One loop phenylalanine stands out at this binding site: a large, greasy aromatic side chain on the target's surface, with several binder residues gathered against it. The target is a lipocalin-like domain-containing protein from Flavobacterium circumlabens, and the binder is a nanobody, a single antibody domain that makes most of its contacts through three loops, CDR1, CDR2 and CDR3. No laboratory binding result is used here: structures and outcomes alike are computed.

Target sequence: MDTSKENPLNGKWNWVSSTGGFIGSTLTPASEKKTMTIEISNSTIKKYENGNLLSENTFSIKNQNSIYGDNKKMIVIENMPSQSFEIKDNKLYLNDECHDCYQSEYIRIK
Starting nanobody sequence: QVQLQESGGGLVQAGGSLRLSCAVSGITVSYNAMYWYRQAPGKQRELVAIIHYSGRAEYADSAKGRFTISRDNTKNTVYLQMDNLKPEDTAVYYCNAYRNLDDYWGQGTQVTVSS

Co-folded model of the target and the binder:
Amino acid sequence: MDTSKENPLNGKWNWVSSTGGFIGSTLTPASEKKTMTIEISNSTIKKYENGNLLSENTFSIKNQNSIYGDNKKMIVIENMPSQSFEIKDNKLYLNDECHDCYQSEYIRIK
Amino acid sequence: QVQLQESGGGLVQAGGSLRLSCAVSGITVSYNAMYWYRQAPGKQRELVAIIHYSGRAEYADSAKGRFTISRDNTKNTVYLQMDNLKPEDTAVYYCNAYRNLDDYWGQGTQVTVSS
Repeated sequence: MDTSKENPLNGKWNWVSSTGGFIGSTLTPASEKKTMTIEISNSTIKKYENGNLLSENTFSIKNQNSIYGDNKKMIVIENMPSQSFEIKDNKLYLNDECHDCYQSEYIRIK
Repeated sequence: QVQLQESGGGLVQAGGSLRLSCAVSGITVSYNAMYWYRQAPGKQRELVAIIHYSGRAEYADSAKGRFTISRDNTKNTVYLQMDNLKPEDTAVYYCNAYRNLDDYWGQGTQVTVSS
């Protein structure tokens, strides 16, 4: 059980956009008339919609084969689909593990 | 064990309506994208509608404006409301989910639209 403060996912992340879907669209807080925030603390991920807690889950990080390629870093939550991720600078990219789904960009705020 | 079971198909006259149901077990519909596909005789299986885990729906051009995908999270069930049906909509309709690099399919339900 790793409680290191060095987990690069730790922090608060605001949703910037999601791209994809069957028809190829870009979704934003403006287009969807909502805000979303992810708060990650060690092995806990909380998701908020318009400031309201939507979900709270325990997760692990694993390298797994992904719809986007082999050996991808994945956020894994028991009984839920995994999401592959990448952190670059102050941005978090989360990718849904499903056909014709979305790839999402978040920006760190804490 | 993931299981998907479609129902609600049948014979209907052009212009009519049907509601298809997909009872789901082994996965939670609100955590997953859920799909309706159809396959007419001699044709490739084609996507009809998606309901994303967020609740956002998307439709193939052939279904847009006539079909509505929805879900009931308490019954863990996905629906396809089909209105203004046309003979071209005649097909076997399949409920689908994708999880852990595998596709899961129901047995299909036949929809036949007479002219």

Residues are numbered sequentially along each chain, not by an antibody scheme. The phenylalanine is target F22. In the starting model, binder residues L47, I50, E58 and A60 all touch it. Nearby, binder R56 forms a salt bridge with target E32 and a hydrogen bond with target Y102. Across the site, binder Y35 and Y98 meet the target stretch from E97 to H99, while binder R99 and L101 reach the loops around M80 and N65.

Each mutant is compared with the parent sequence, meaning the best design so far. A mutant predicted to be better becomes the new parent; otherwise the parent stays.

## Trial 1: Y98->Q + R99->M

For this CDR3 double mutant, predicted affinity decreases sharply, and the parent sequence stays. In the parent, binder Y98 lies against target I67, E97, C98 and H99, while R99 touches N79 and M80 and hydrogen-bonds to the backbone of N79. The model finds no reliable placement for the mutant, so its new contacts cannot be read. Glutamine lacks tyrosine's aromatic ring, which may matter at Y98, but the two mutations are not separated here.

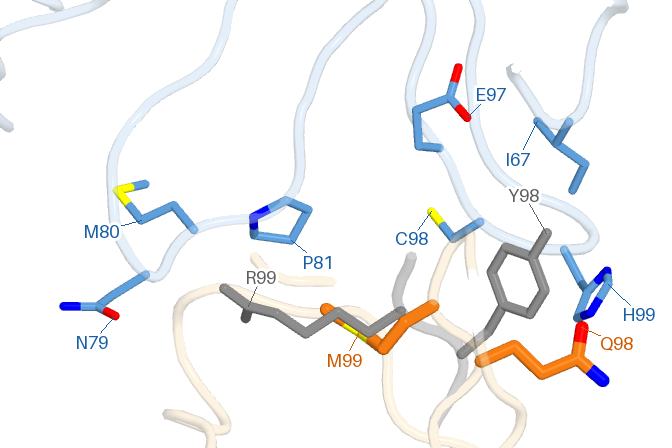
Close-up of Y98->Q + R99->M laid onto the parent's pose, with old side chains gray, new ones orange, and target residues including M80, C98 and H99 blue. Only one of the repeated predictions is pictured each time, with dashes for its possible hydrogen bonds; some don't hold up in repeat predictions, and the text doesn't count them.

## Trial 2: Y35->L + Y98->R

This mutant is strongly disfavored by the calculation, so the parent sequence is kept. Binder Y35, in CDR1, rests on target H99 and hydrogen-bonds to its backbone; Y98, in CDR3, covers the neighboring surface from E97 to H99 as well as I67. Both tyrosines are lost together, and the docked arrangement becomes uncertain. Leucine cannot make a side-chain hydrogen bond, which probably contributes, though the share owed to each mutation is unknown.

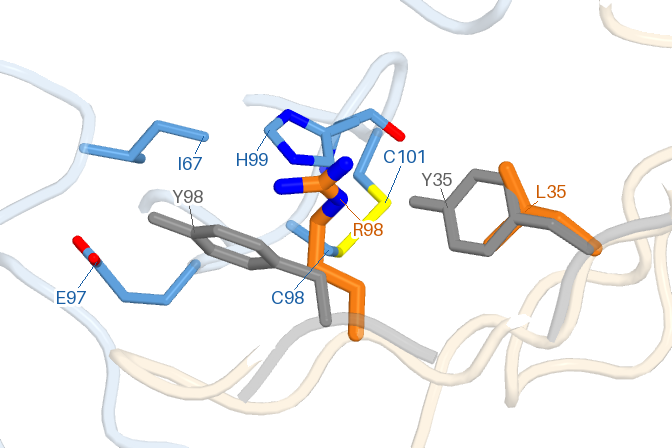
Close-up of Y35->L + Y98->R laid onto the parent's pose, with target residues including I67, C98 and H99.

## Trial 3: N32->F + Y53->S

Predicted binding is greatly reduced, and the parent sequence remains in place. Binder N32, in CDR1, sits against target P81, and binder Y53, in CDR2, touches target D96. One mutation adds bulk and the other removes it. The model cannot settle the mutant on the target, and the parent's two modest contacts do not explain so large a loss or show which mutation causes it.

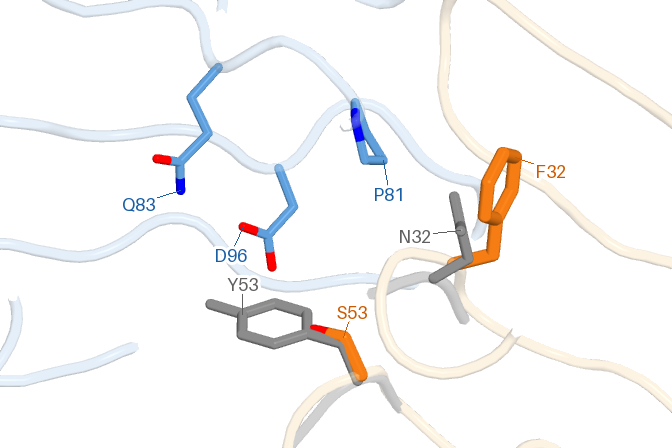
Close-up of N32->F + Y53->S laid onto the parent's pose, with target residues P81, Q83 and D96.

## Trial 4: Y31->F + Y53->N

This mutant is more likely to bind, by the model, and becomes the new parent sequence. Position 31, in CDR1, keeps its contact with target M80. At position 53, in CDR2, tyrosine's contact with target D96 disappears, and asparagine finds no lasting replacement. Phenylalanine is less polar than tyrosine, which may suit greasy M80, but the contact list itself shows no gain. The improvement belongs to the pair.

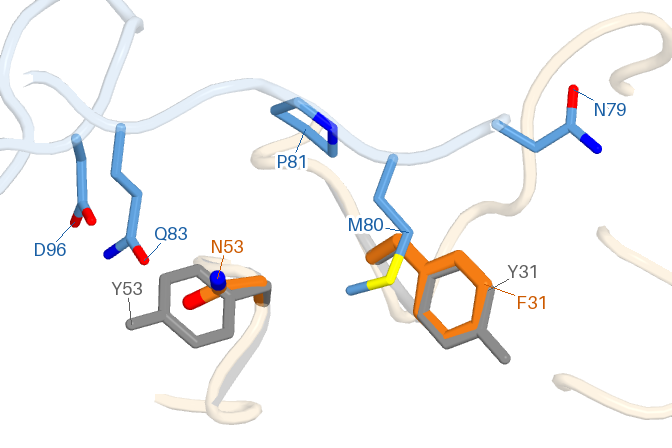
Close-up of Y31->F + Y53->N, with target residues including M80, P81 and D96.

## Trial 5: Y35->H + Y98->N

Against the new parent, predicted affinity decreases by a large margin, so this mutant is not carried forward. Binder Y35 still offers the parent its contact with target H99 and a hydrogen bond to that residue's backbone, and Y98 still covers I67 and E97 through H99. Histidine and asparagine are both smaller than tyrosine, so lost coverage is a plausible reason. No dependable pose remains to test that idea, nor to divide the effect.

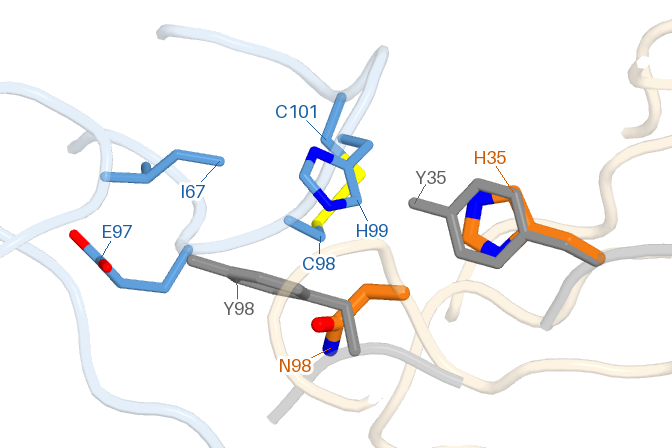
Close-up of Y35->H + Y98->N laid onto the parent's pose, with target residues including I67, C98 and H99.

## Trial 6: Y98->E + R99->F

The calculation strongly disfavors this mutant, and the parent sequence does not change. Both positions are in CDR3. Binder Y98 spans target I67, E97, C98 and H99; R99 touches M80 and hydrogen-bonds to the backbone of N79. Glutamate would bring a negative charge toward negatively charged target E97, a likely source of repulsion. Even so, the predicted interface is too uncertain to show where either new side chain goes, and the mutations remain unseparated.

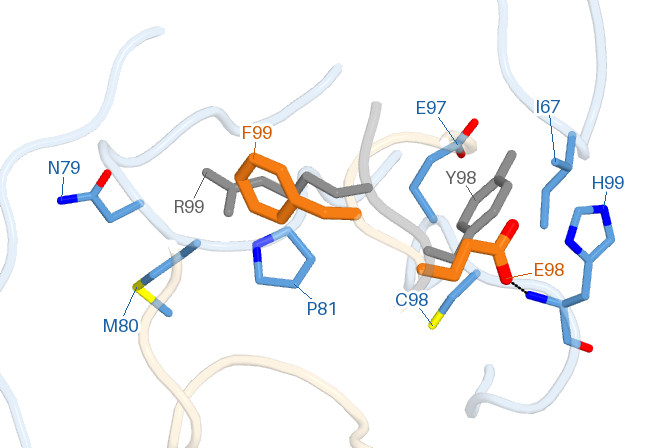
Close-up of Y98->E + R99->F, with target residues including M80, E97 and H99.

## Trial 7: Y35->F + Y59->E

Predicted binding is much reduced, and the parent sequence stays. Phenylalanine preserves the aromatic ring of binder Y35 in CDR1 but removes the hydroxyl, and with it the side chain's means of hydrogen bonding to the backbone of target H99. That loss may be costly. Binder Y59, in CDR2, makes only marginal contact with target F22 and I23, yet its change to a charged glutamate could also contribute. The model gives no trustworthy placement for the pair.

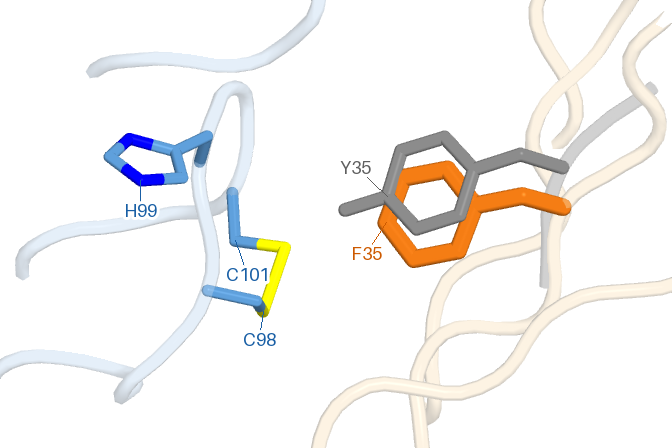
Close-up of Y35->F, with target residues C98, H99 and C101.

## Trial 8: Y98->R + D103->L

This mutant is far less likely to bind, by the model, and the parent sequence is retained. Both CDR3 positions serve target H99: binder Y98 lies against it and its neighbors, and binder D103 hydrogen-bonds to it. Leucine's side chain cannot form that hydrogen bond, which may explain part of the loss. Arginine replaces tyrosine's ring at the same time, so the contributions stay entangled.

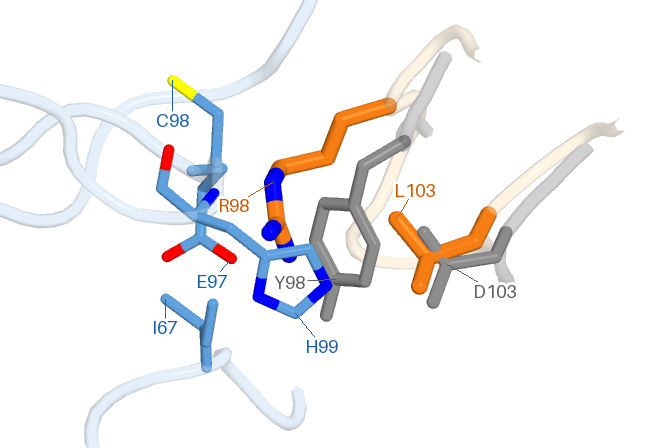
Close-up of Y98->R + D103->L laid onto the parent's pose, with target residues I67, E97, C98 and H99.

## Trial 9: I50->R + D103->Q

Predicted affinity falls heavily, and this mutant is set aside. Binder I50, in CDR2, touches target F22, greasy surface against greasy surface. Arginine puts a positive charge there, probably a poorer match. Binder D103, in CDR3, hydrogen-bonds to target H99 in the parent; glutamine is still polar but longer and uncharged. Without a stable predicted arrangement, neither mutation can be assigned the loss.

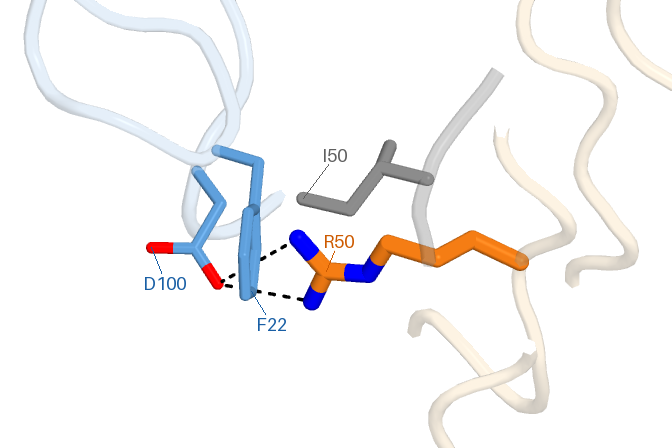
Close-up of I50->R, with target residues F22 and D100.

## Trial 10: Y35->L

This single mutant is strongly disfavored by the calculation, and the parent sequence holds. Here the CDR1 position stands alone, so the predicted loss can be assigned to it. Binder Y35 touches target H99 and hydrogen-bonds to its backbone. Leucine is greasy but has neither an aromatic ring nor a hydrogen-bonding group, which likely accounts for the damage. The model loses its hold on the binding pose.

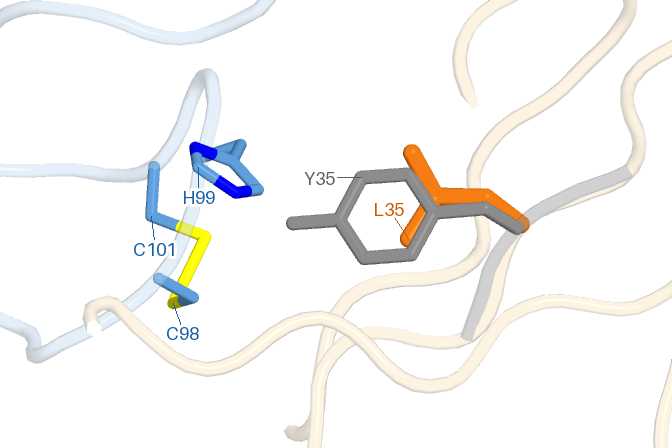
Close-up of Y35->L laid onto the parent's pose, with target residues C98, H99 and C101.

## Trial 11: E58->Y + Y98->H

Predicted binding is severely reduced, so the parent sequence is unchanged. Binder E58, in CDR2, lies by target G21 and F22 and hydrogen-bonds to the backbone of F22 and I23. Binder Y98, in CDR3, covers I67 and E97 through H99. Tyrosine at 58 is bulkier and lacks glutamate's charge, while histidine at 98 is smaller than tyrosine. Either change could disturb its contacts, but the uncertain pose gives no way to choose.

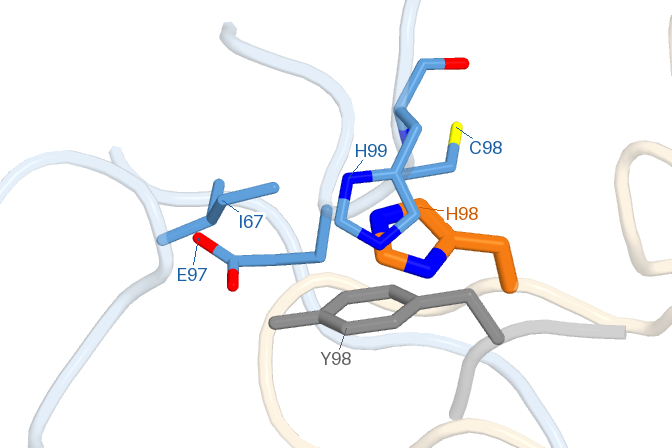
Close-up of Y98->H laid onto the parent's pose, with target residues I67, E97, C98 and H99.

## Trial 12: R56->Y + Y98->H

By the model, this mutant is much less likely to bind, and it is not adopted. Binder R56, in CDR2, is a busy residue: it touches target L27 and Y102, hydrogen-bonds to Y102, and forms a salt bridge with target E32. Tyrosine carries no positive charge, so it cannot keep the salt bridge, a probable cost. Histidine replaces Y98 in the same mutant, however, and no settled pose separates the two effects.

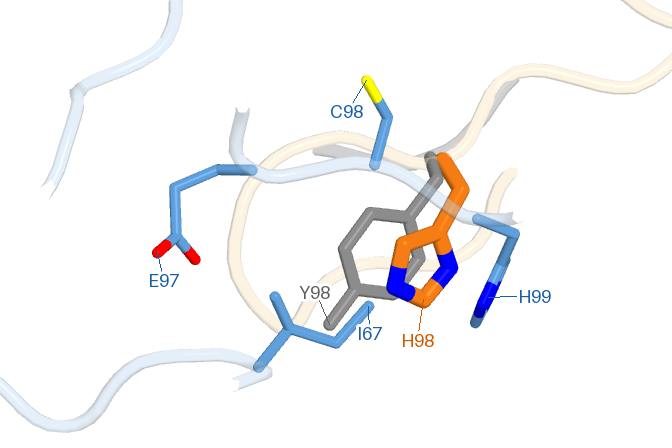
Close-up of Y98->H laid onto the parent's pose, with target residues I67, E97, C98 and H99.

## Trial 13: E58->D + Y98->N

Predicted affinity decreases greatly, leaving the parent sequence in place. Aspartate keeps the negative charge of binder E58 but has a shorter side chain, which may reach the backbone of target F22 and I23 less well. Asparagine also removes the ring that Y98 lays over I67 and E97 through H99. The modelled placement is unreliable, and this pair does not show whether the CDR2 change alone would be harmful.

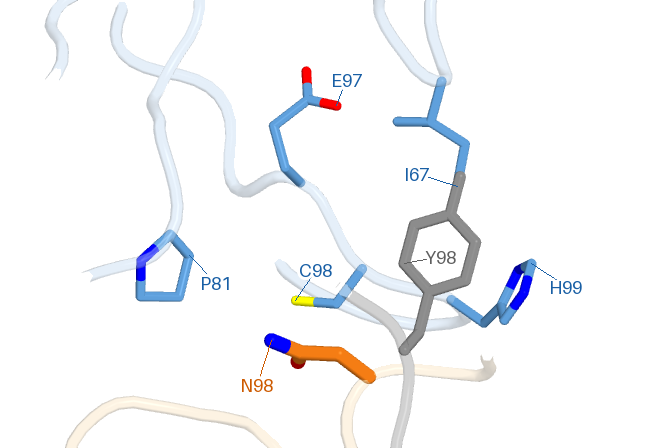
Close-up of Y98->N laid onto the parent's pose, with target residues including I67, C98 and H99.

## Trial 14: F31->G + E58->S

This mutant is heavily disfavored by the calculation, and the parent sequence continues. Binder F31, in CDR1, covers target M80; glycine has no side chain with which to do so. Binder E58, in CDR2, serves target G21, F22 and I23, and serine is smaller and uncharged. Loss of side-chain reach is a reasonable explanation at both positions, but the share of each is unresolved, as is the mutant's pose.

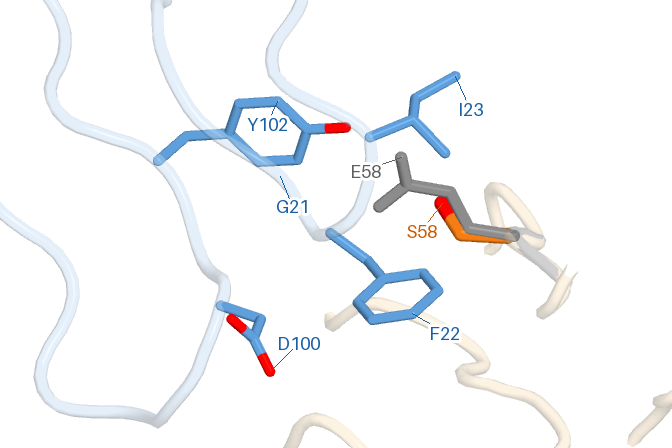
Close-up of E58->S laid onto the parent's pose, with target residues including F22, I23 and Y102.

## Trial 15: Y35->S + L101->S

Predicted binding drops steeply, and the parent sequence survives. Binder Y35, in CDR1, loses the large aromatic side chain that meets target H99. Binder L101, in CDR3, contacts target N65 and S66, and serine offers less surface there. The Y35 change is a likely contributor, since replacing that tyrosine with leucine alone was already harmful in the model. The effect of L101->S by itself remains unknown.

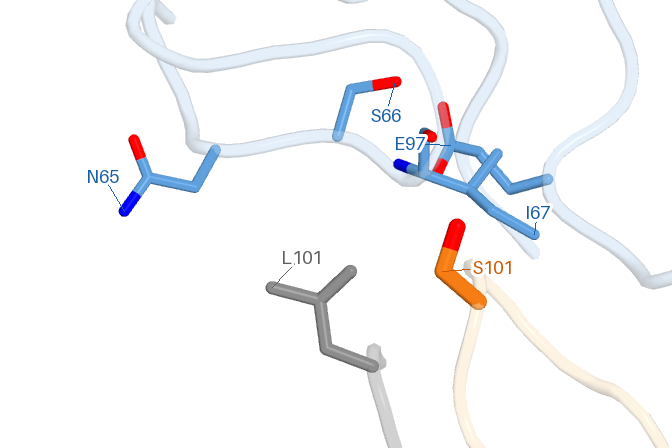
Close-up of L101->S laid onto the parent's pose, with target residues N65, S66, I67 and E97.

## Trial 16: H52->Y

Predicted affinity increases, and this single mutant becomes the new parent sequence. Binder position 52, in CDR2, keeps its contacts with target C101 and Y102, and tyrosine adds hydrogen bonds to the backbone of target F22 and D100. Those added bonds probably help. Nearby, binder E58 shifts its contact from target G21 and F22 to I23. Because only one mutation is made, the predicted gain can be credited to it.

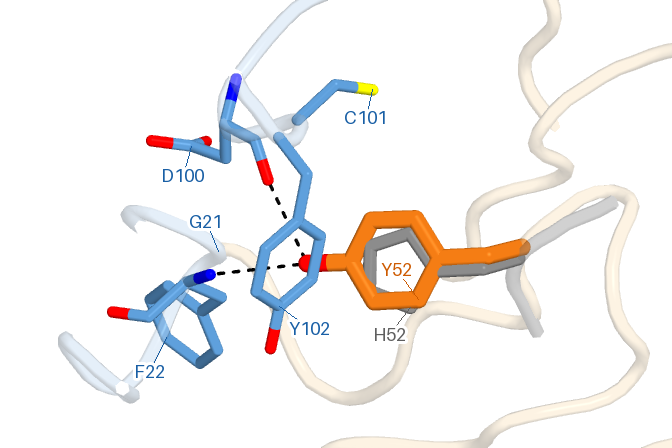
Close-up of H52->Y, with target residues including F22, D100 and Y102.

## Trial 17: R99->M

Predicted binding is essentially unchanged, so the parent sequence is kept. In this parent, binder R99, in CDR3, touches target M80. Methionine makes no lasting contact of its own, yet the calculation registers no clear penalty. The inference is that arginine's contact contributes little here, and that its positive charge is not essential.

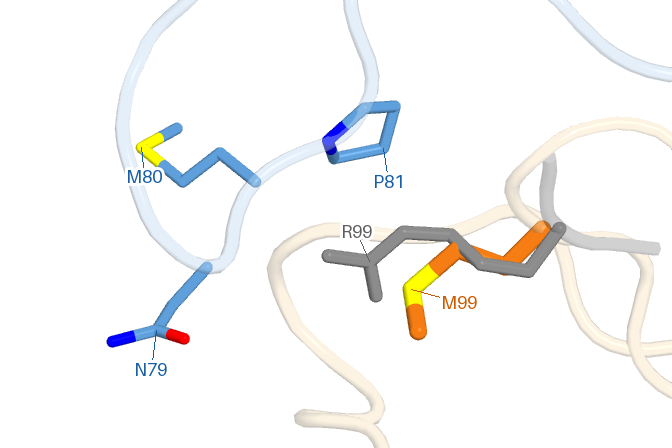
Close-up of R99->M, with target residues N79, M80 and P81.

## Trial 18: R99->F + L101->N

The model favors this mutant over its parent, and it becomes the new parent sequence. In CDR3, binder F99 touches target P81 as well as M80, where arginine reached only M80. Binder N101 gives up leucine's contacts with target N65 and S66 but hydrogen-bonds to the backbone of N65. A greasy ring beside M80 and P81, and a polar side chain beside N65, are sensible matches. The gain is shared, since neither mutation is tested alone.

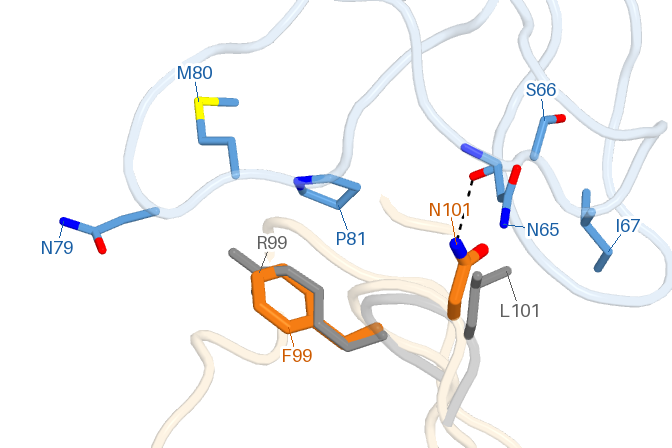
Close-up of R99->F + L101->N, with target residues including N65, M80 and P81.

## The final design

The last mutant is the overall best. It combines Y31->F, H52->Y, Y53->N, R99->F and L101->N, and its predicted binding is far better than that of the starting nanobody.

Final nanobody sequence: QVQLQESGGGLVQAGGSLRLSCAVSGITVSFNAMYWYRQAPGKQRELVAIIYNSGRAEYADSAKGRFTISRDNTKNTVYLQMDNLKPEDTAVYYCNAYFNNDDYWGQGTQVTVSS

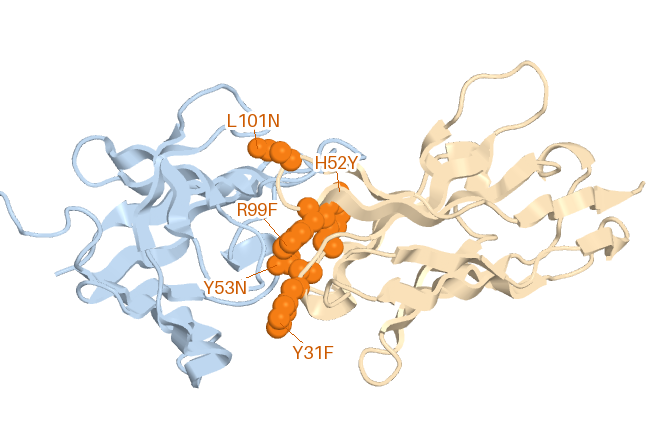
The whole final complex, with the target pale blue, the binder pale orange, and the side chains that differ from the start shown as orange spheres.

## What this target wants from a binder

The predictions favor an aromatic, hydrogen-bonding side chain at binder position 35, facing target H99. Leucine fails there on its own; phenylalanine, histidine and serine also fail, but only alongside other mutations. Tyrosine at 98 looks similarly valuable against target I67 and E97 through H99. Glutamine, arginine, asparagine, glutamate and histidine all accompany large predicted losses, though never alone, so the case is consistent rather than proven.

Around target F22, the model supports keeping greasy I50 and acidic E58, with R56 nearby to pair with target E32. Replacements at these positions were tried only in pairs, so their individual costs are uncertain. The same caution applies to D103, which hydrogen-bonds to target H99. The clearest improvement here is tyrosine at 52, which gains hydrogen bonds to the target backbone without giving up its existing contacts.

Near target M80 and P81, phenylalanine suits positions 31 and 99 in the final model, but each arrived with a partner. Position 99 is tolerant: methionine is neutral, and phenylalanine appears in both a failed pair and a successful one. At 101, asparagine fits the polar surface near target N65, again as part of a pair. Position 53 can lose its contact with target D96 within a better design, so not every contact deserves protection.

What the predictions advise against is trading away the tyrosines that face target H99, or disturbing the F22 and E32 contacts without testing each change alone.